Editing a nanobody against a DUF3658 domain-containing protein

The target was a DUF3658 domain-containing protein from Burkholderiaceae.

Target sequence: MTSRQEQAVQSLNAAQLQQIDEAIMRNVISNWRKVSRVVGTALVENSEHIKDIPDLFYAQRIGMLAAAGKLEITGDALDIRHTEVRLPTKA

Starting nanobody, numbered sequentially along its chain: QVQLQESGGGLVQAGGSLRLSCAASGNIDSLDFMGWYRQAPGKEREFVAAIFDDEDGLYADSVKGRFTISRDNAKNTVYLQMNSLKPEDTAVYYCASFFNGYWGQGTQVTVSS

All structures and binding effects here were computed, and none has been tested by experiment.

1. We began with L58F in the binder's CDR2, where Leu58 lay against the target's Thr41 and Val44. In the predictions, this edit appeared to be neutral, so the starting sequence remained the baseline. Phe58 kept Thr41 but let go of Val44, suggesting that the ring was tolerated without improving the fit.

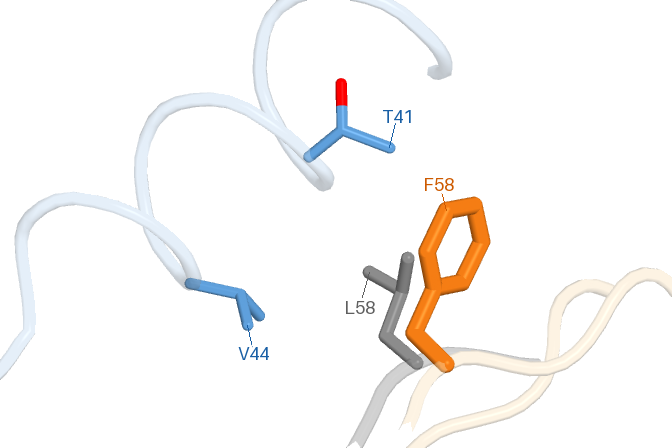
L58F beside the target's Thr41 and Val44, with the old side chain gray, the new one orange and target residues blue. The close-ups each come from a single predicted structure, whose polar contacts are dashed; the text follows the consensus of the predictions, so the two can differ.

2. The next design combined F33N in CDR1 with F52Y in CDR2. Phe33 had rested on the target's Gly40 and Val44, and Phe52 on Arg37 and Gly40. This variant's predicted binding underperformed the baseline, and we discarded it. No reliable docked structure emerged. A small amide probably covered the nonpolar patch poorly, but the two edits could not be judged separately.

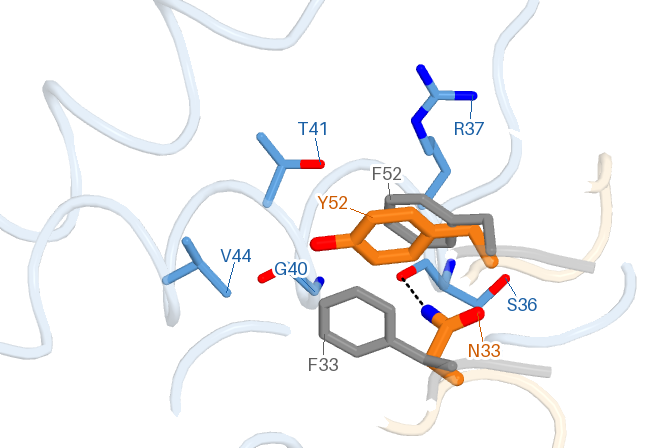
F33N and F52Y near the target's Arg37, Gly40 and Val44.

3. F33S came together with L58W, replacing the ring over the target's Gly40 and Val44 and the leucine over Thr41 and Val44. The pair was classed as reducing predicted affinity and was dropped. Again the binder's placement was uncertain. Serine may have left a gap, or tryptophan may have crowded its neighbors.

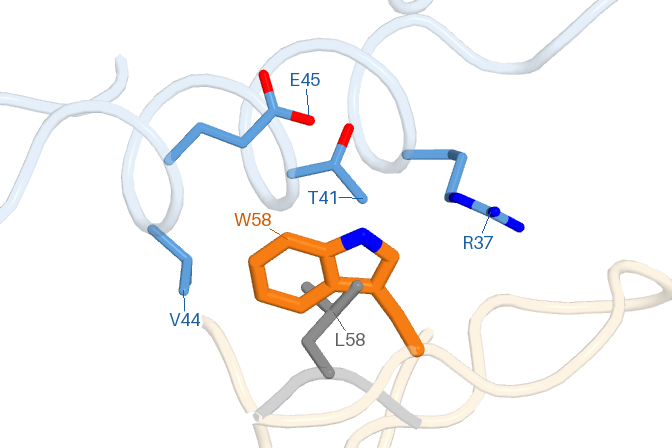
L58W with the target's Arg37, Thr41, Val44 and Glu45.

4. We then tried S30D with F52W. Ser30, in CDR1, only grazed the target's Arg81, while Phe52 sat on Arg37 and Gly40. According to the modeling, the pair appeared to boost binding, and it became the baseline. Asp30 still only brushed Arg81, whereas Trp52 extended its packing to Ser36. The broader ring may have covered more helix, and the acid may have suited the nearby arginine, but neither edit was tested alone.

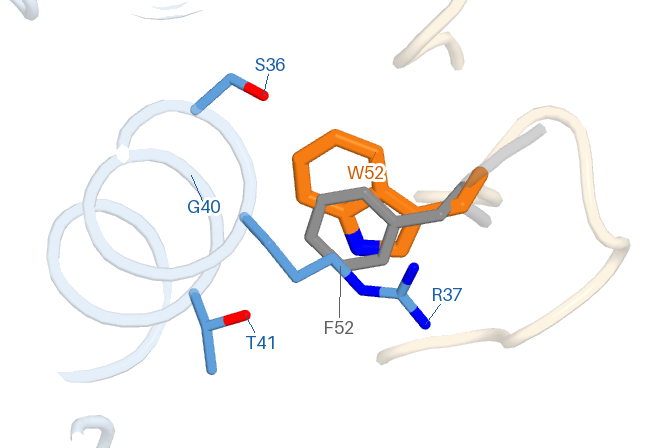
F52W against the target's Ser36, Arg37, Gly40 and Thr41.

5. L58Y changed a leucine that, in this baseline, packed only on the target's Thr41. The variant's computed binding outperformed the baseline, and we carried it forward. Tyr58 reached both Thr41 and Val44. Elsewhere, Trp52 gained a hydrogen bond to Thr41, and Asp30 settled against Arg81 with a backbone hydrogen bond. Since phenylalanine had been neutral, albeit in an earlier background, a ring alone was probably not the explanation; tyrosine may have helped the whole interface seat better.

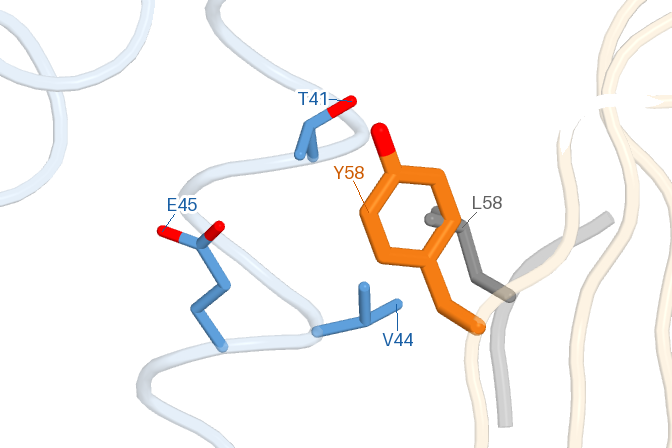
L58Y beside the target's Thr41, Val44 and Glu45.

6. F33M was paired with F98R in CDR3. Both phenylalanines touched the target's Val44, and Phe33 also covered Gly40. The computed verdict was strongly affinity-reducing, so neither edit was kept. The complex could not be modeled with confidence. Trading flat rings for a flexible chain and a positive charge plausibly disrupted the nonpolar cluster around Val44, though each edit's share was unknown.

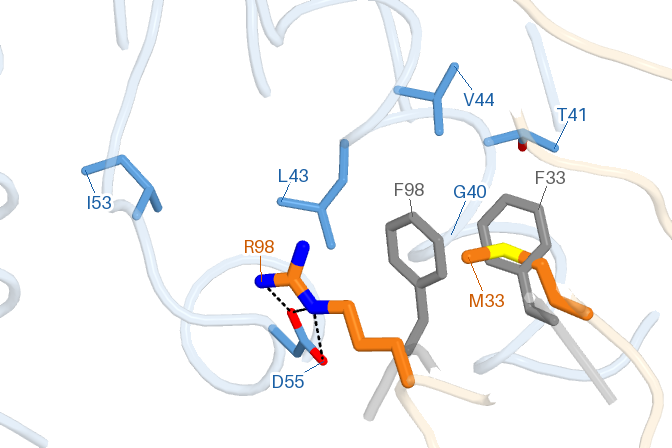
F33M and F98R near the target's Gly40, Val44 and Asp55.

7. N100G removed a CDR3 side chain from a residue that hydrogen-bonded to the target's Arg81. In the models, this appeared to compromise binding severely, and Asn100 stayed. Gly100 made only glancing contact with the target's Gln5 and Asp55. The binder's Asp29 took over Asp30's contacts with Arg81, and Trp52 lost its hydrogen bond to Thr41. Such scattered changes suggested that the asparagine had helped hold the binder in register, and that glycine loosened the loop.

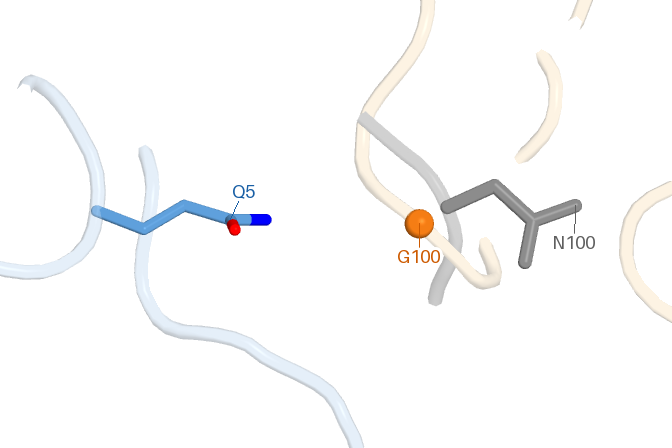
N100G near the target's Gln5, with the old binder laid onto the new pose.

8. F33L, on its own, replaced the ring lying across the target's Gly40 and Val44. This variant's predicted binding fell far short of the baseline, and we set it aside. Leu33 reached only Gly40, while the binder's Ala50 now met Val44. Trp52 slipped off Ser36, and Asp30 lost its backbone hydrogen bond to Arg81. Being hydrophobic was apparently not enough. Glycine leaves a flat opening on a helix, which a ring can cover well, and every design lacking Phe33 had fared worse.

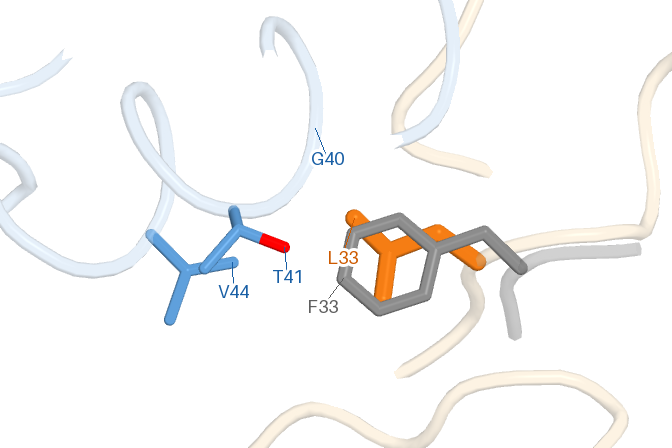
F33L over the target's Gly40, Thr41 and Val44.

9. E55G altered the binder's Glu55, a CDR2 residue with no lasting contact with the target. The edit was rated affinity-enhancing in the predictions and joined the baseline. Gly55 made no stable contact either, so the interface did not explain the gain. Glycine may have eased the turn of the loop, or removing a charge between the binder's Asp54 and Asp56 may have reduced local repulsion.

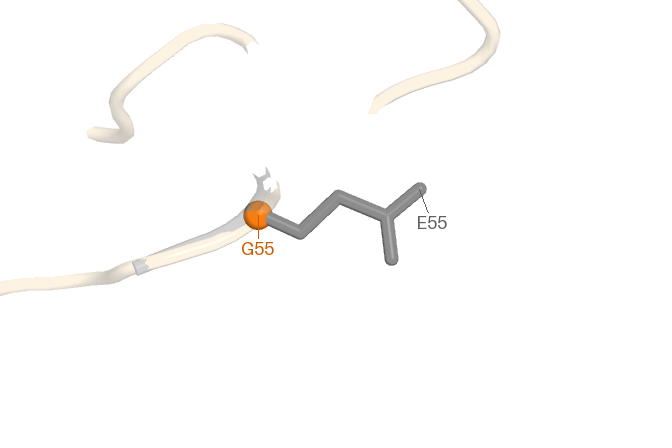
E55G, with no target residue close enough to be drawn.

10. The next design joined W52H with F99K. Trp52 covered the target's Ser36, Arg37 and Gly40 and hydrogen-bonded to Thr41, while Phe99, in CDR3, nestled among the target's Ser36, Gly40, Asp55 and Ile80. By the calculations, the pair appeared to weaken binding greatly, and the baseline stood. No dependable binding arrangement was found. Shrinking one ring and replacing the other with a charged chain probably stripped away too much packing.

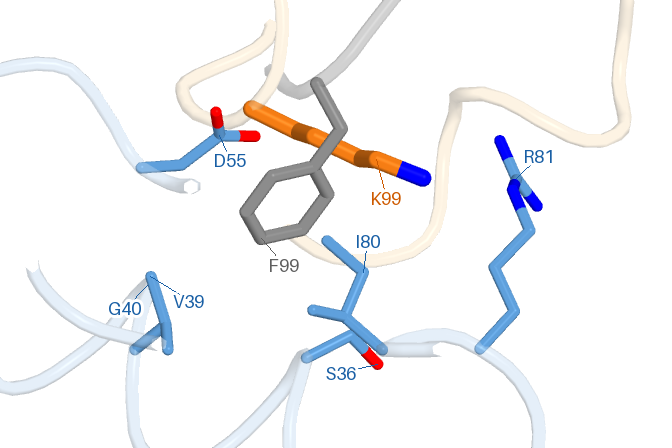
F99K among the target's Ser36, Gly40, Asp55 and Ile80.

11. F99L changed only the ring that bridged the target's Ser36, Gly40, Asp55 and Ile80. The variant's modeled binding underperformed the baseline, so Phe99 was retained. Leu99 held Ser36 and Gly40 but no longer reached Asp55 or Ile80. Its neighbors suffered too: Phe98 left Val44, and Asn100 lost its hydrogen bond to Arg81. The full ring seemed necessary to fill this site and steady CDR3.

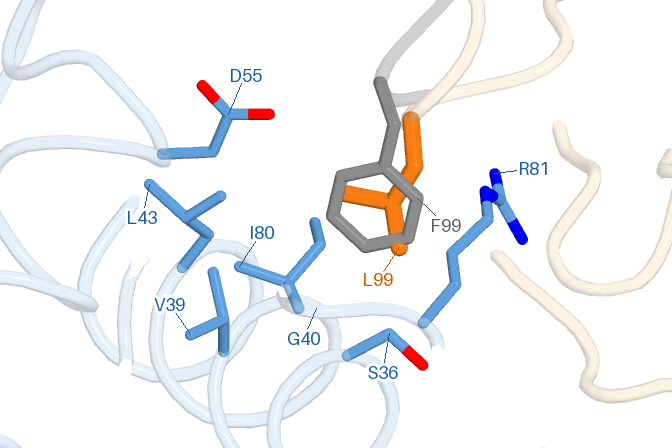
F99L with the target's Ser36, Gly40, Asp55, Ile80 and Arg81.

12. D54G and Y58K came together in CDR2. Asp54 formed a salt bridge with the target's Arg37, and Tyr58 lay on Thr41 and Val44. The prediction marked the pair as sharply affinity-reducing, and we dropped it. Gly54 lost touch with the target, Trp52 lost its hydrogen bond to Thr41, and Asp30 stopped packing on Arg81. Lys58 kept the tyrosine's packing partners and added a salt bridge to Glu45, while the binder's Asp61 moved away from the like-charged Glu48. Those apparent gains evidently did not cover the losses, which could have come from either edit.

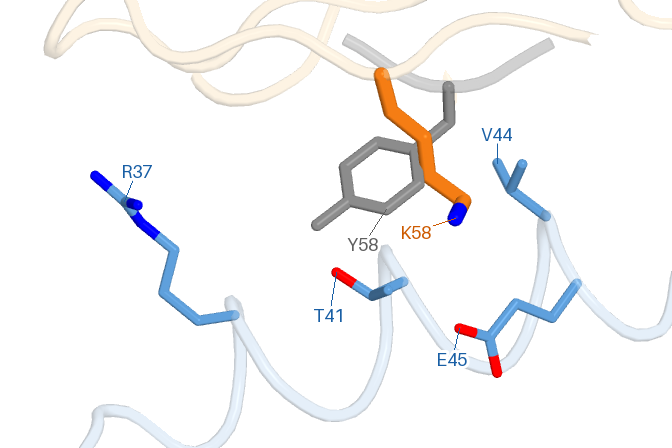
Y58K beside the target's Arg37, Thr41, Val44 and Glu45.

13. D32E lengthened a CDR1 acid that made a salt bridge with the target's Arg81. In the modeling, the edit appeared to leave binding about the same, and we kept Asp32. Glu32 hydrogen-bonded to Ser36 instead, and Asn100 lost its hydrogen bond to Arg81. The new contact, along with the retained negative charge, may have offset those losses.

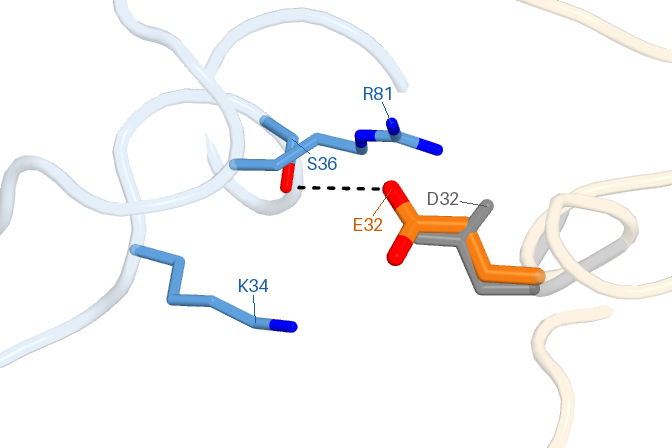
D32E near the target's Lys34, Ser36 and Arg81.

14. D32S put a short, neutral side chain in place of that same partner of Arg81. This variant's predicted binding trailed the baseline, and it was not adopted. Ser32 found no consistent partner, and Asn100 again lost its hydrogen bond. Glutamate had given up the same interactions without penalty, so serine's likely shortcoming was that it offered neither the charge nor a replacement contact.

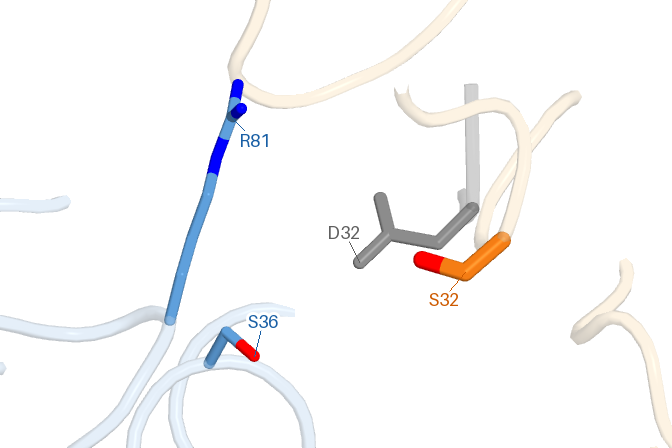
D32S with the target's Ser36 and Arg81.

15. D54T replaced the CDR2 aspartate that paired with the target's Arg37. The edit was classed as lowering computed affinity, and Asp54 remained. Thr54 scarcely reached the arginine, and a neutral hydroxyl could not reproduce the salt bridge. This suggested that losing Asp54 had also contributed to the result of design 12.

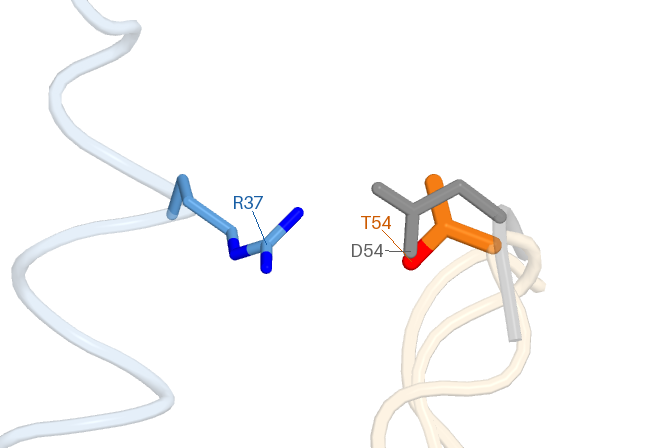
D54T beside the target's Arg37.

16. W52H, this time alone, exchanged the ring that spanned the target's Ser36, Arg37 and Gly40 and hydrogen-bonded to Thr41. According to the predictions, it appeared to compromise binding heavily, so Trp52 stayed. His52 hydrogen-bonded to Arg37 and Thr41 but packed only on Arg37. Tyr58 gained contact with Glu45, while the framework's Phe47 lost the target's Ser47. Polar contacts apparently could not replace the broad cover of tryptophan, and this edit could have accounted for much of the loss in design 10.

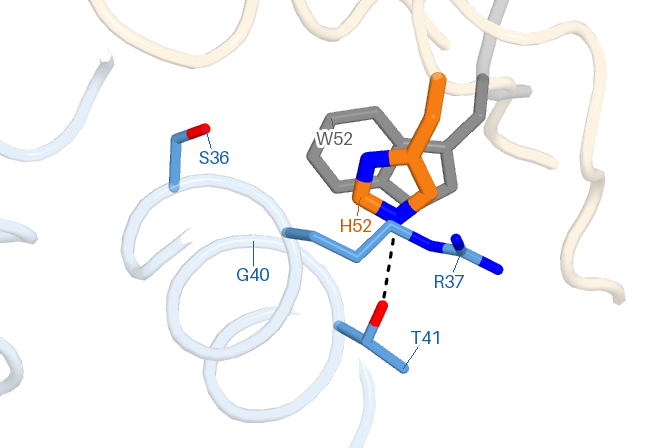
W52H against the target's Ser36, Arg37, Gly40 and Thr41.

The best design overall was design 9, carrying S30D, F52W, E55G and L58Y. Its predicted binding was far better than that of the starting nanobody, and its interface was modeled with confidence.

Final sequence: QVQLQESGGGLVQAGGSLRLSCAASGNIDDLDFMGWYRQAPGKEREFVAAIWDDGDGYYADSVKGRFTISRDNAKNTVYLQMNSLKPEDTAVYYCASFFNGYWGQGTQVTVSS

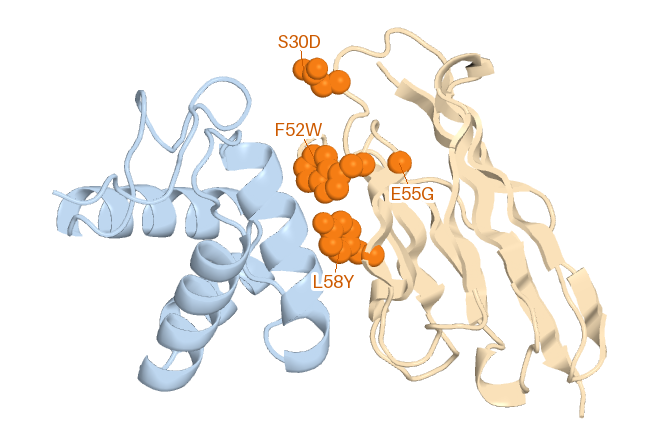
The whole final complex, with the target pale blue, the binder pale orange and the side chains that differ from the start as orange spheres.

What the predictions favored against this target was aromatic cover along the helix face from Ser36 to Val44. The binder's Phe33 lay over Gly40 and Val44, Trp52 spanned Ser36, Arg37 and Gly40, and Phe99 bridged from the helix to the target's Asp55 and Ile80. Tyr58 covered Thr41 and Val44, with Phe47 and Phe98 completing the cluster around that valine.

Around this core, the models favored acidic and polar partners for the target's arginines. The binder's Asp54 and Asp56 paired with Arg37, while Asp30, Asp32 and Asn100 gathered at Arg81. Position 32 accepted either acid, and position 55, away from the target, did better as glycine than as glutamate.

The predictions argued against leucine at binder positions 33 or 99, histidine at 52, glycine at 100, and neutral replacements for the acids at 32 and 54. Every design that put a positive charge in place of an interface ring also fared much worse, though always alongside another edit. A new hydrogen bond or salt bridge was no guarantee of better predicted binding when aromatic cover was given up to make it.